# Designing a minibinder for an anaphase-promoting complex subunit 4 WD40 protein

The target is the anaphase-promoting complex subunit 4 WD40 domain-containing protein from Timema.

Target sequence: MLGLTAKDRSRISGGEDETSTSHSGDVYITWQNGSGSFLATTGADKVVAIFNRNGKKIEQIGLSGMCTGFGWDADGDLLAIIMNDYHHVVLWDANTGKSKQVDTGLRDTMSCVVWAKRGPILAIGTARGNLTIYNHNTAK

Starting binder: SKKKKKLKKLAKKFAKKGFKLETVKELVELGLEIYEDGDSEDIEAVFKLAGKLFKEASNGKEPKGAAKSFQKLLSRFQ

This is the structural model for those sequences.
């Protein structure tokens, strides 16, 4: 799965809820930056599942294609999700529990997301080498 | 500049260790830092190099001339 760093693919031991085993194939995970309250997981089953520290699934986000990248912004406010055959990025807001979809303007398969180190600014890339920036502060 | 020093470190990483997706991520992160700071450095050139390197990695290729590409980019800074 492109778009995930090796750091984002760490195995979870202890406290992990094996409910992520409902994902088919390899399972990818990423802990929320900052508070570390939430664990986001995904696999080949077109689902992103979000768990709290007690291992309870608090959110399940159905995808229109297999996830090709996901990650938390620097503060842990937003989880970005990109997927096959879809031109929008899904942004899940950890503070409200709501998600929204933003047209990236990219028209080839998105395979990489990278968040800035300080603000909620996201770079999204494709395997053809097309890159775009989304600035959540300006919604552009 | 501070951004030029970071770019030099990345170029050394590519030259020493070959191509890694983590190092491409670091180049993209540098581009985002330039964007956030409003610096005058050529952010477009940084992202174009990152896209090229990511494309080559996605196709399983070792990037030819990565060191030259970094040197060309470095010449645009300061």
């Amino acid at each position: 799965m492109l778009g995930l760093t090796a750091k984002d693919r760490s195995r979870i031991s202890g406290g992990e809820d094996e409910t992520s085993t409902s994902h088919s194939g390899d399972v990818y995970i990423t802990w929320q930056n900052g508070s570390g309250s939430f664990l986001a997981t995904t696999g080949a089953d077109k689902v992103v599942a979000i768990f709290n520290r007690n291992g309870k699934k608090i959110e399940q986000i159905g995808l229109s294609g297999m996830c090709t990248g996901f990650g938390w912004d620097a503060d842990g406010d937003l989880l970005a999700i990109i997927m096959n055959d879809y031109h929008h990025v899904v942004l899940w807001d950890a503070n409200t529990g709501k998600s929204k979809q933003v047209d990236t303007g990219l028209r080839d398969t998105m395979s990489c997301v990278v968040w800035a180190k300080r603000g909620p600014i996201l770079a999204i890339g494709t395997a053809r080498g097309n890159l775009t920036i989304y600035n959540h502060n300006t919604a552009k | 500049s501070k951004k030029k020093k970071k770019l030099k470190k990345l170029a050394k990483k590519f030259a020493k260790k070959g191509f890694k997706l983590e190092t491409v991520k670091e180049l993209v992160e540098l581009g985002l830092e330039i964007y956030e700071d409003g610096d005058s450095e050529d952010i477009e050139a940084v992202f174009k190099l990152a896209g090229k390197l990511f494309k080559e990695a996605s196709n399983g290729k070792e990037p030819k001339g990565a060191a030259k590409s970094f040197q060309k980019l470095l010449s645009r800074f300061q």

All structures and outcomes here come from computer predictions of the interface, and none has been measured.

## Binder helix 3 and the target's Arg118 loop

Q: Would you expect F54P to help the binder engage the target?

A: No, it should hinder engagement greatly. In helix 3, binder Phe54 rests against target Cys112, Thr126 and Ala127; with proline, no reliable complex emerges. Proline lacks a backbone NH and probably disrupts the helix.

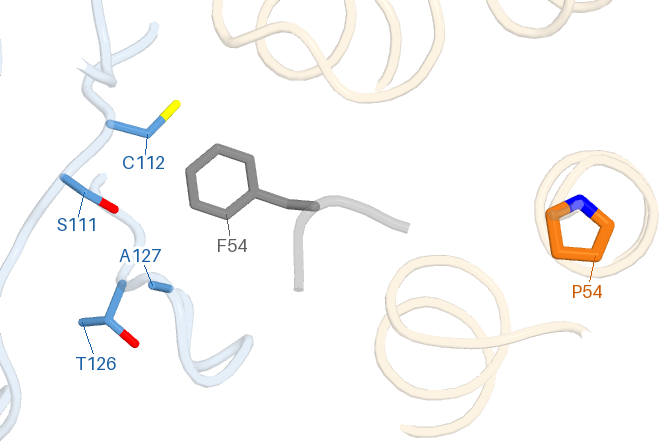
F54P overlaid on the earlier pose near target Cys112, Thr126 and Ala127, with the old side chain gray, the new one orange and target residues blue. The close-ups each come from a single predicted structure, whose polar contacts are dashed; a bond that most other predictions lack is treated as absent in the text.

Q: Is predicted binding lower or higher after E36D?

A: Far lower. Binder Glu36, in helix 2, touches target Ala116 and Ile121, forms a salt bridge with Arg118 and hydrogen-bonds to the Gly119 backbone. With aspartate, the binder's placement becomes uncertain. The charge is unchanged, so aspartate's poorer fit in helices may matter.

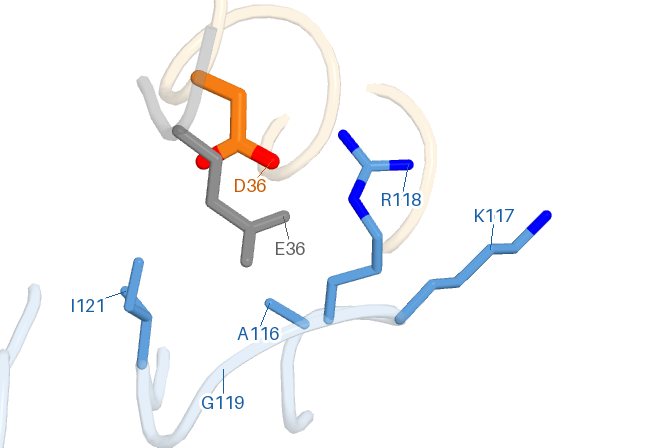
E36D beside target Ala116, Arg118, Gly119 and Ile121.

Q: How would Y35F+K55W change engagement?

A: The pair is predicted to weaken it sharply. Binder Tyr35 lies against target Ile121 and Ile133 and hydrogen-bonds to Asn135, while binder Lys55 leans on target Arg128. The variant loses a hydroxyl, gains a bulky ring and has no dependable pose. Either replacement could be responsible.

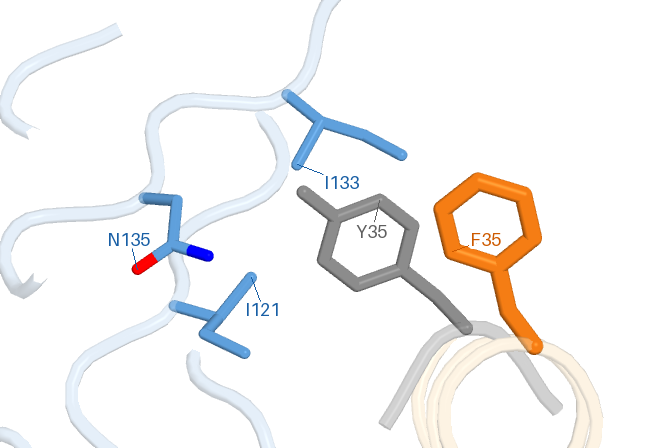
Y35F overlaid on the earlier pose near target Ile121, Ile133 and Asn135.

Q: Following D37S, how does the binder compare with the working design, still the starting sequence?

A: It is expected to bind much worse. Binder Asp37 forms a salt bridge with target Arg118, which neutral serine cannot do, and the complex no longer settles convincingly. That charge pairing seems valuable.

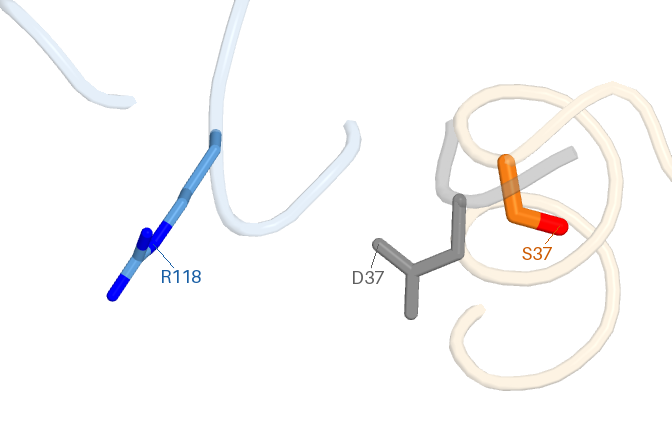
D37S beside target Arg118.

Q: Which better describes the E36Q variant as modelled, a stronger binder or a weaker one?

A: A stronger one, by prediction, and it becomes the working design. Binder Gln36 gives up the salt bridge but hydrogen-bonds to the backbone of target Arg118 and nestles against Arg118 and Ile121. Binder Lys25 also reaches target Leu2. With Asp37 already pairing with the arginine, a neutral amide may suit this loop better.

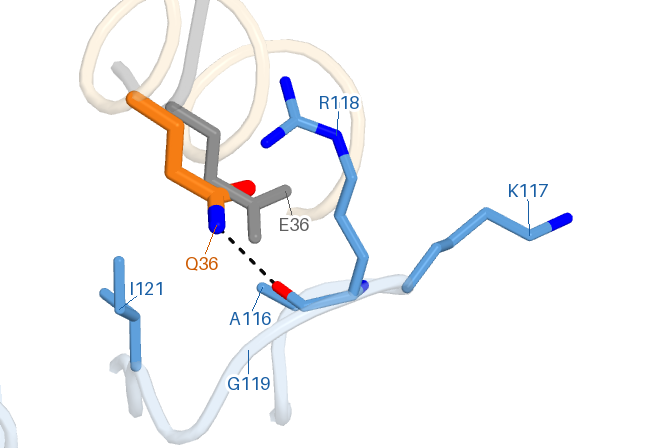
E36Q beside target Arg118, Gly119 and Ile121.

## Around the target's Val114 strand

Q: Would V28I+F70A be predicted to bind more weakly than the working design, or more strongly?

A: Much more weakly, according to the prediction. Binder residue 28 touches target Val114 before and after, and residue 70, in helix 4, has no lasting target contact either way. These contacts leave the drop unexplained, though removing a large ring could loosen the binder's own fold.

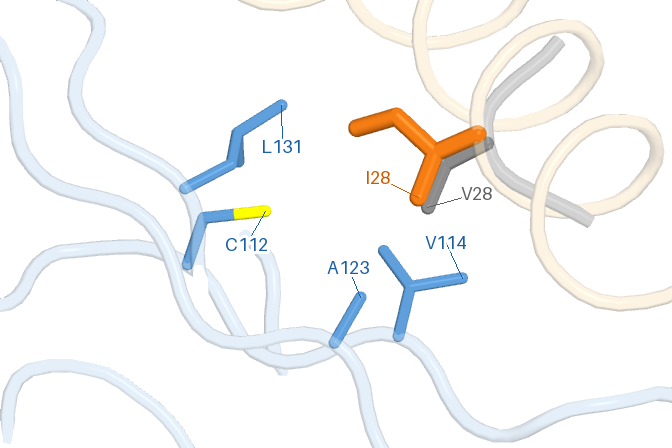
V28I near target Cys112, Val114, Ala123 and Leu131.

Q: Would you expect E29R+E33D to help engagement?

A: No, it should hinder it. Binder Arg29 keeps glutamate's contact with target Lys117 and adds Val114, while Asp33 grazes target Arg118 from a previously uninvolved position. Elsewhere, binder Lys6 nears the like-charged target Lys117, and binder Lys25 and Phe54 lose target Leu2 and Ala127, respectively. Those shifts may outweigh the gains.

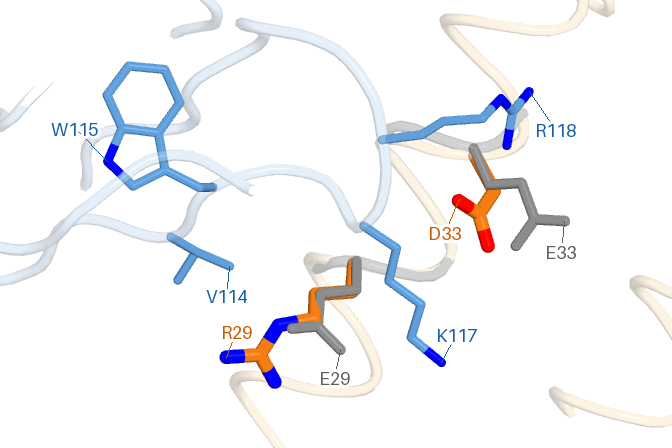
E29R+E33D near target Val114, Lys117 and Arg118.

Q: Is computed binding lower or higher after E29W+D37A?

A: Lower. Binder Trp29 retains target Lys117, adds Val114 and hydrogen-bonds to the Trp115 backbone. However, binder Ala37 forfeits the salt bridge to target Arg118, and Gln36 stops resting on that arginine. The lost bridge is a plausible cause, consistent with D37S.

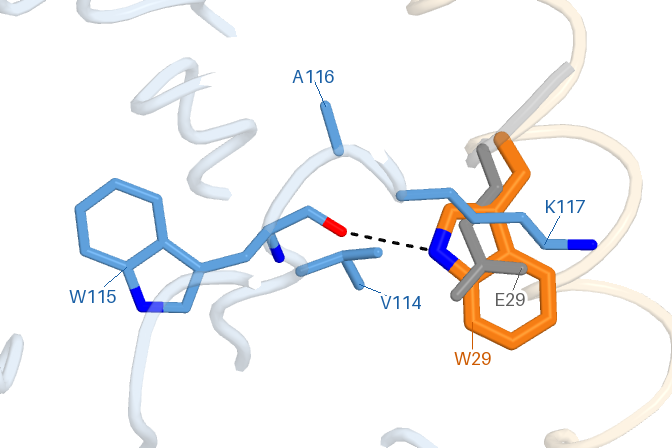
E29W near target Val114, Trp115 and Lys117.

Q: How would V28A change engagement?

A: In the model, it weakens it greatly. Binder Ala28 still touches target Val114, but binder Phe54 slips off target Thr126 and Ala127. The smaller side chain probably underfills this hydrophobic patch and lets the helices shift.

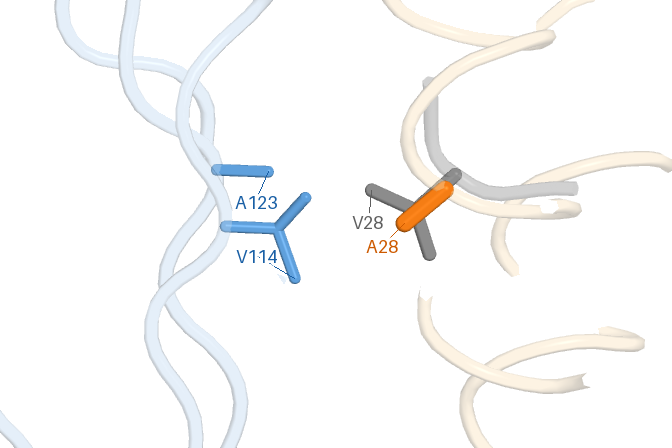
V28A near target Val114 and Ala123.

Q: Following E33D+F54L, how does the binder compare with the working design?

A: It is predicted to bind better and is carried forward. Binder Leu54 keeps target Cys112 and trades Ser111, Thr126 and Ala127 for Gly125, while Asp33 brushes target Lys117. Binder Lys25 moves from target Leu2 to Cys112, and Lys6 approaches target Lys117. Leucine may sit more snugly against the strands, but neither replacement is tested alone.

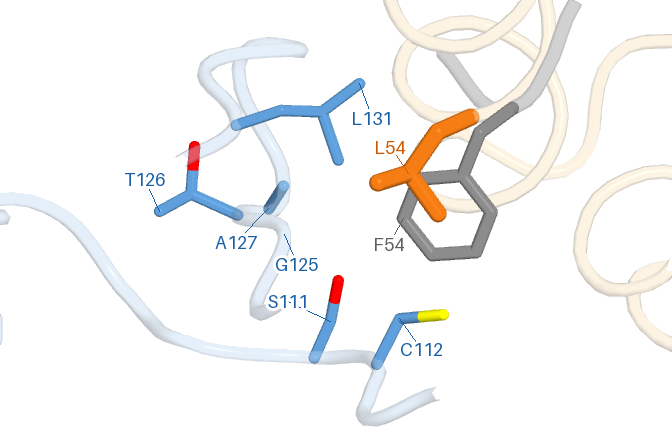
F54L near target Cys112, Gly125, Thr126 and Ala127.

## Along the face of binder helix 2

Q: Is the E29K+Q36P variant predicted to be a stronger binder or a weaker one?

A: A far weaker one, as modelled. Binder Lys29 leaves target Lys117 for Val114 and a hydrogen bond to the Trp115 backbone. Binder Pro36 loses glutamine's hold on target Arg118 and only skims Ile121, and the Asp37 salt bridge disappears. Proline distorting helix 2 is a reasonable suspect.

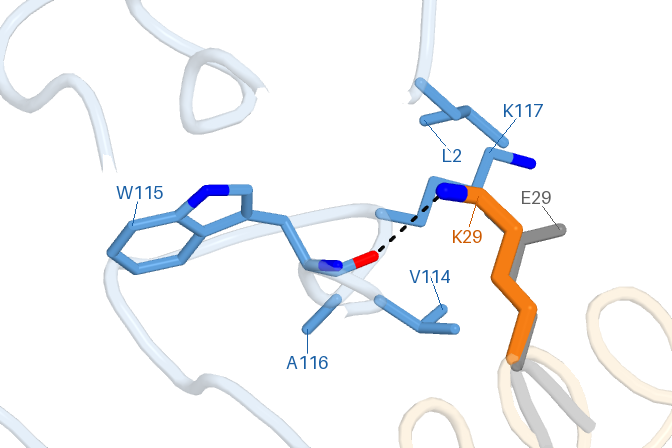
E29K near target Val114, Trp115 and Lys117.

Q: Would E29R be expected to bind more weakly than the working design, or more strongly?

A: Probably neither; the prediction is roughly equal, and Glu29 stays. Binder residue 29 exchanges contact with target Lys117 for Val114. Its charge therefore seems not to be decisive in this design.

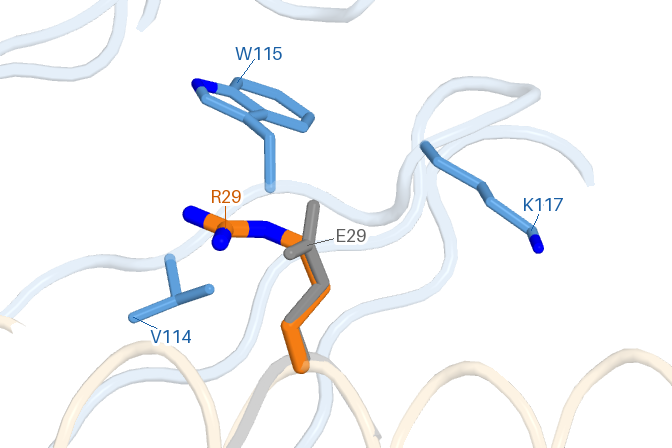
E29R near target Val114, Trp115 and Lys117.

Q: Would you expect L32K+K55S to help engagement?

A: No, it should hinder it severely. Binder Leu32 sits among target Val114, Ala116, Ala123 and Ile133, and Lys55 contacts target Arg128. The variant yields no trustworthy arrangement. A charge among those nonpolar side chains is probably costly, although serine may contribute.

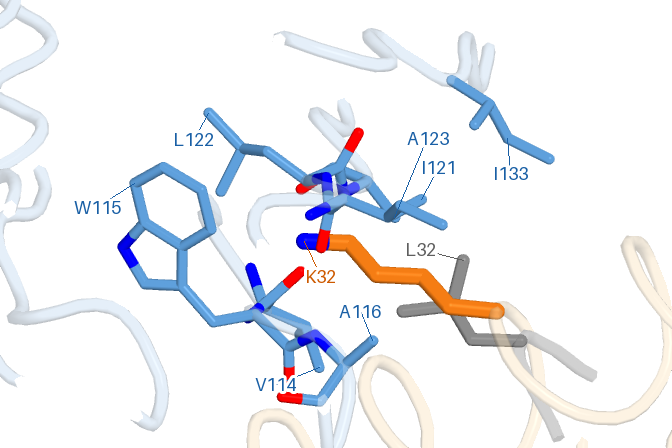
L32K overlaid on the earlier pose near target Val114, Ala116, Ala123 and Ile133.

Q: Is predicted binding lower or higher after K6V+Q36A?

A: Essentially the same, so the working design stands. Binder Val6, in helix 1, removes a positive charge near target Lys117. Binder Ala36 loses the hydrogen bond and packing with target Arg118 and just brushes Ile121. Gain and loss may cancel, or helix-friendly alanine may simply suffice.

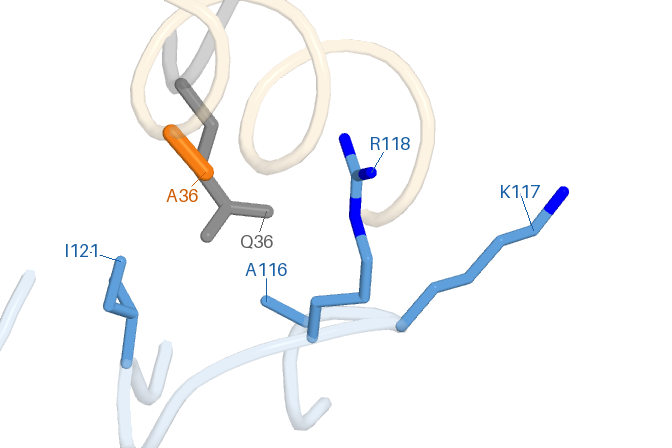
Q36A near target Arg118 and Ile121.

Q: How would D33L+D37F change engagement?

A: It is expected to weaken it. Binder Asp33's light touch on target Lys117 and Asp37's salt bridge with target Arg118 give way to glancing contacts with Arg118. Nonpolar side chains seem poor substitutes for acids beside this positively charged loop.

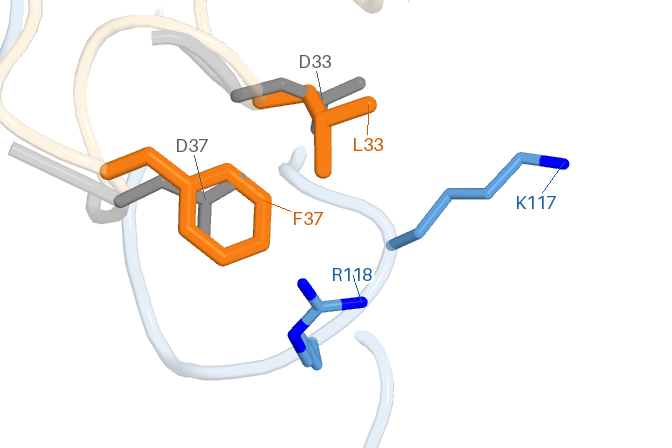
D33L+D37F near target Lys117 and Arg118.

Q: Following L32K alone, how does the binder compare with the working design?

A: Its predicted binding is much worse. Without binder Leu32 against target Val114, Ala116, Ala123 and Ile133, the model again finds no convincing pose. This replacement is enough by itself, presumably because burying lysine's charge is so unfavorable.

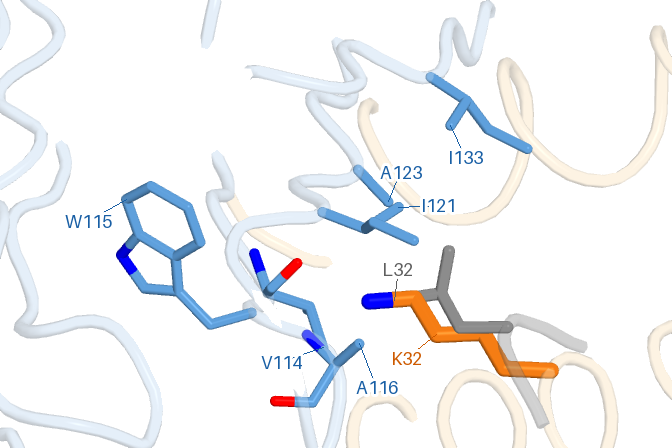
L32K overlaid on the earlier pose near target Val114, Ala116, Ile121 and Ile133.

Q: Which better describes V28I+Y35K as modelled, a stronger binder or a weaker one?

A: A stronger one, in the prediction, and both replacements are kept. Binder Ile28 stays on target Val114, perhaps filling the space more fully. Binder Lys35 keeps tyrosine's contact with target Ile133 but loses Ile121. The credit cannot be divided, but isoleucine's acceptance here points to F70A as the likelier problem in that earlier step.

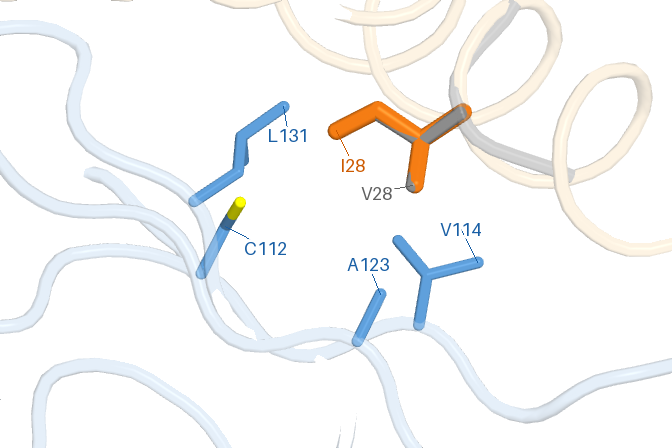
V28I beside target Val114, Ala123 and Leu131.

## The whole interface

The best design overall combines V28I+E33D+Y35K+E36Q+F54L. It has a confidently modelled interface and is predicted to bind far better than the starting binder.

Final sequence: SKKKKKLKKLAKKFAKKGFKLETVKELIELGLDIKQDGDSEDIEAVFKLAGKLLKEASNGKEPKGAAKSFQKLLSRFQ

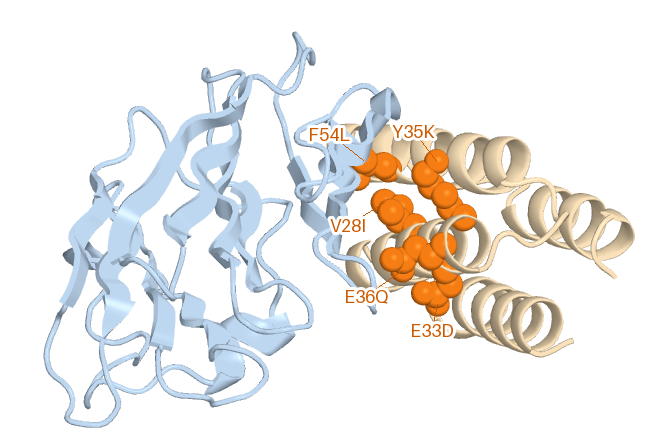
The final complex, with the target pale blue, the binder pale orange and side chains that differ from the start as orange spheres.

The predictions favor a hydrophobic center on the target's strands: binder Leu32 among target Val114, Ala116, Ala123 and Ile133, with Ile28 on Val114 and Leu54 on Cys112 and Gly125. Binder Phe47 also covers target Leu131 and Ile133, though no step tests it.

At the target's basic loop, they favor binder Asp37 paired with Arg118 and neutral Gln36 bonded to the backbone. Binder Asp33 also forms a salt bridge with target Lys117 in the final model. Binder position 29 tolerates arginine, and position 35 need not be aromatic.

The predictions argue against lysine at binder position 32, alanine at 28, aspartate at 36, losing the acid at 37 and proline in the contacting helices. More tentatively, they favor keeping binder Phe70, which may support the fold.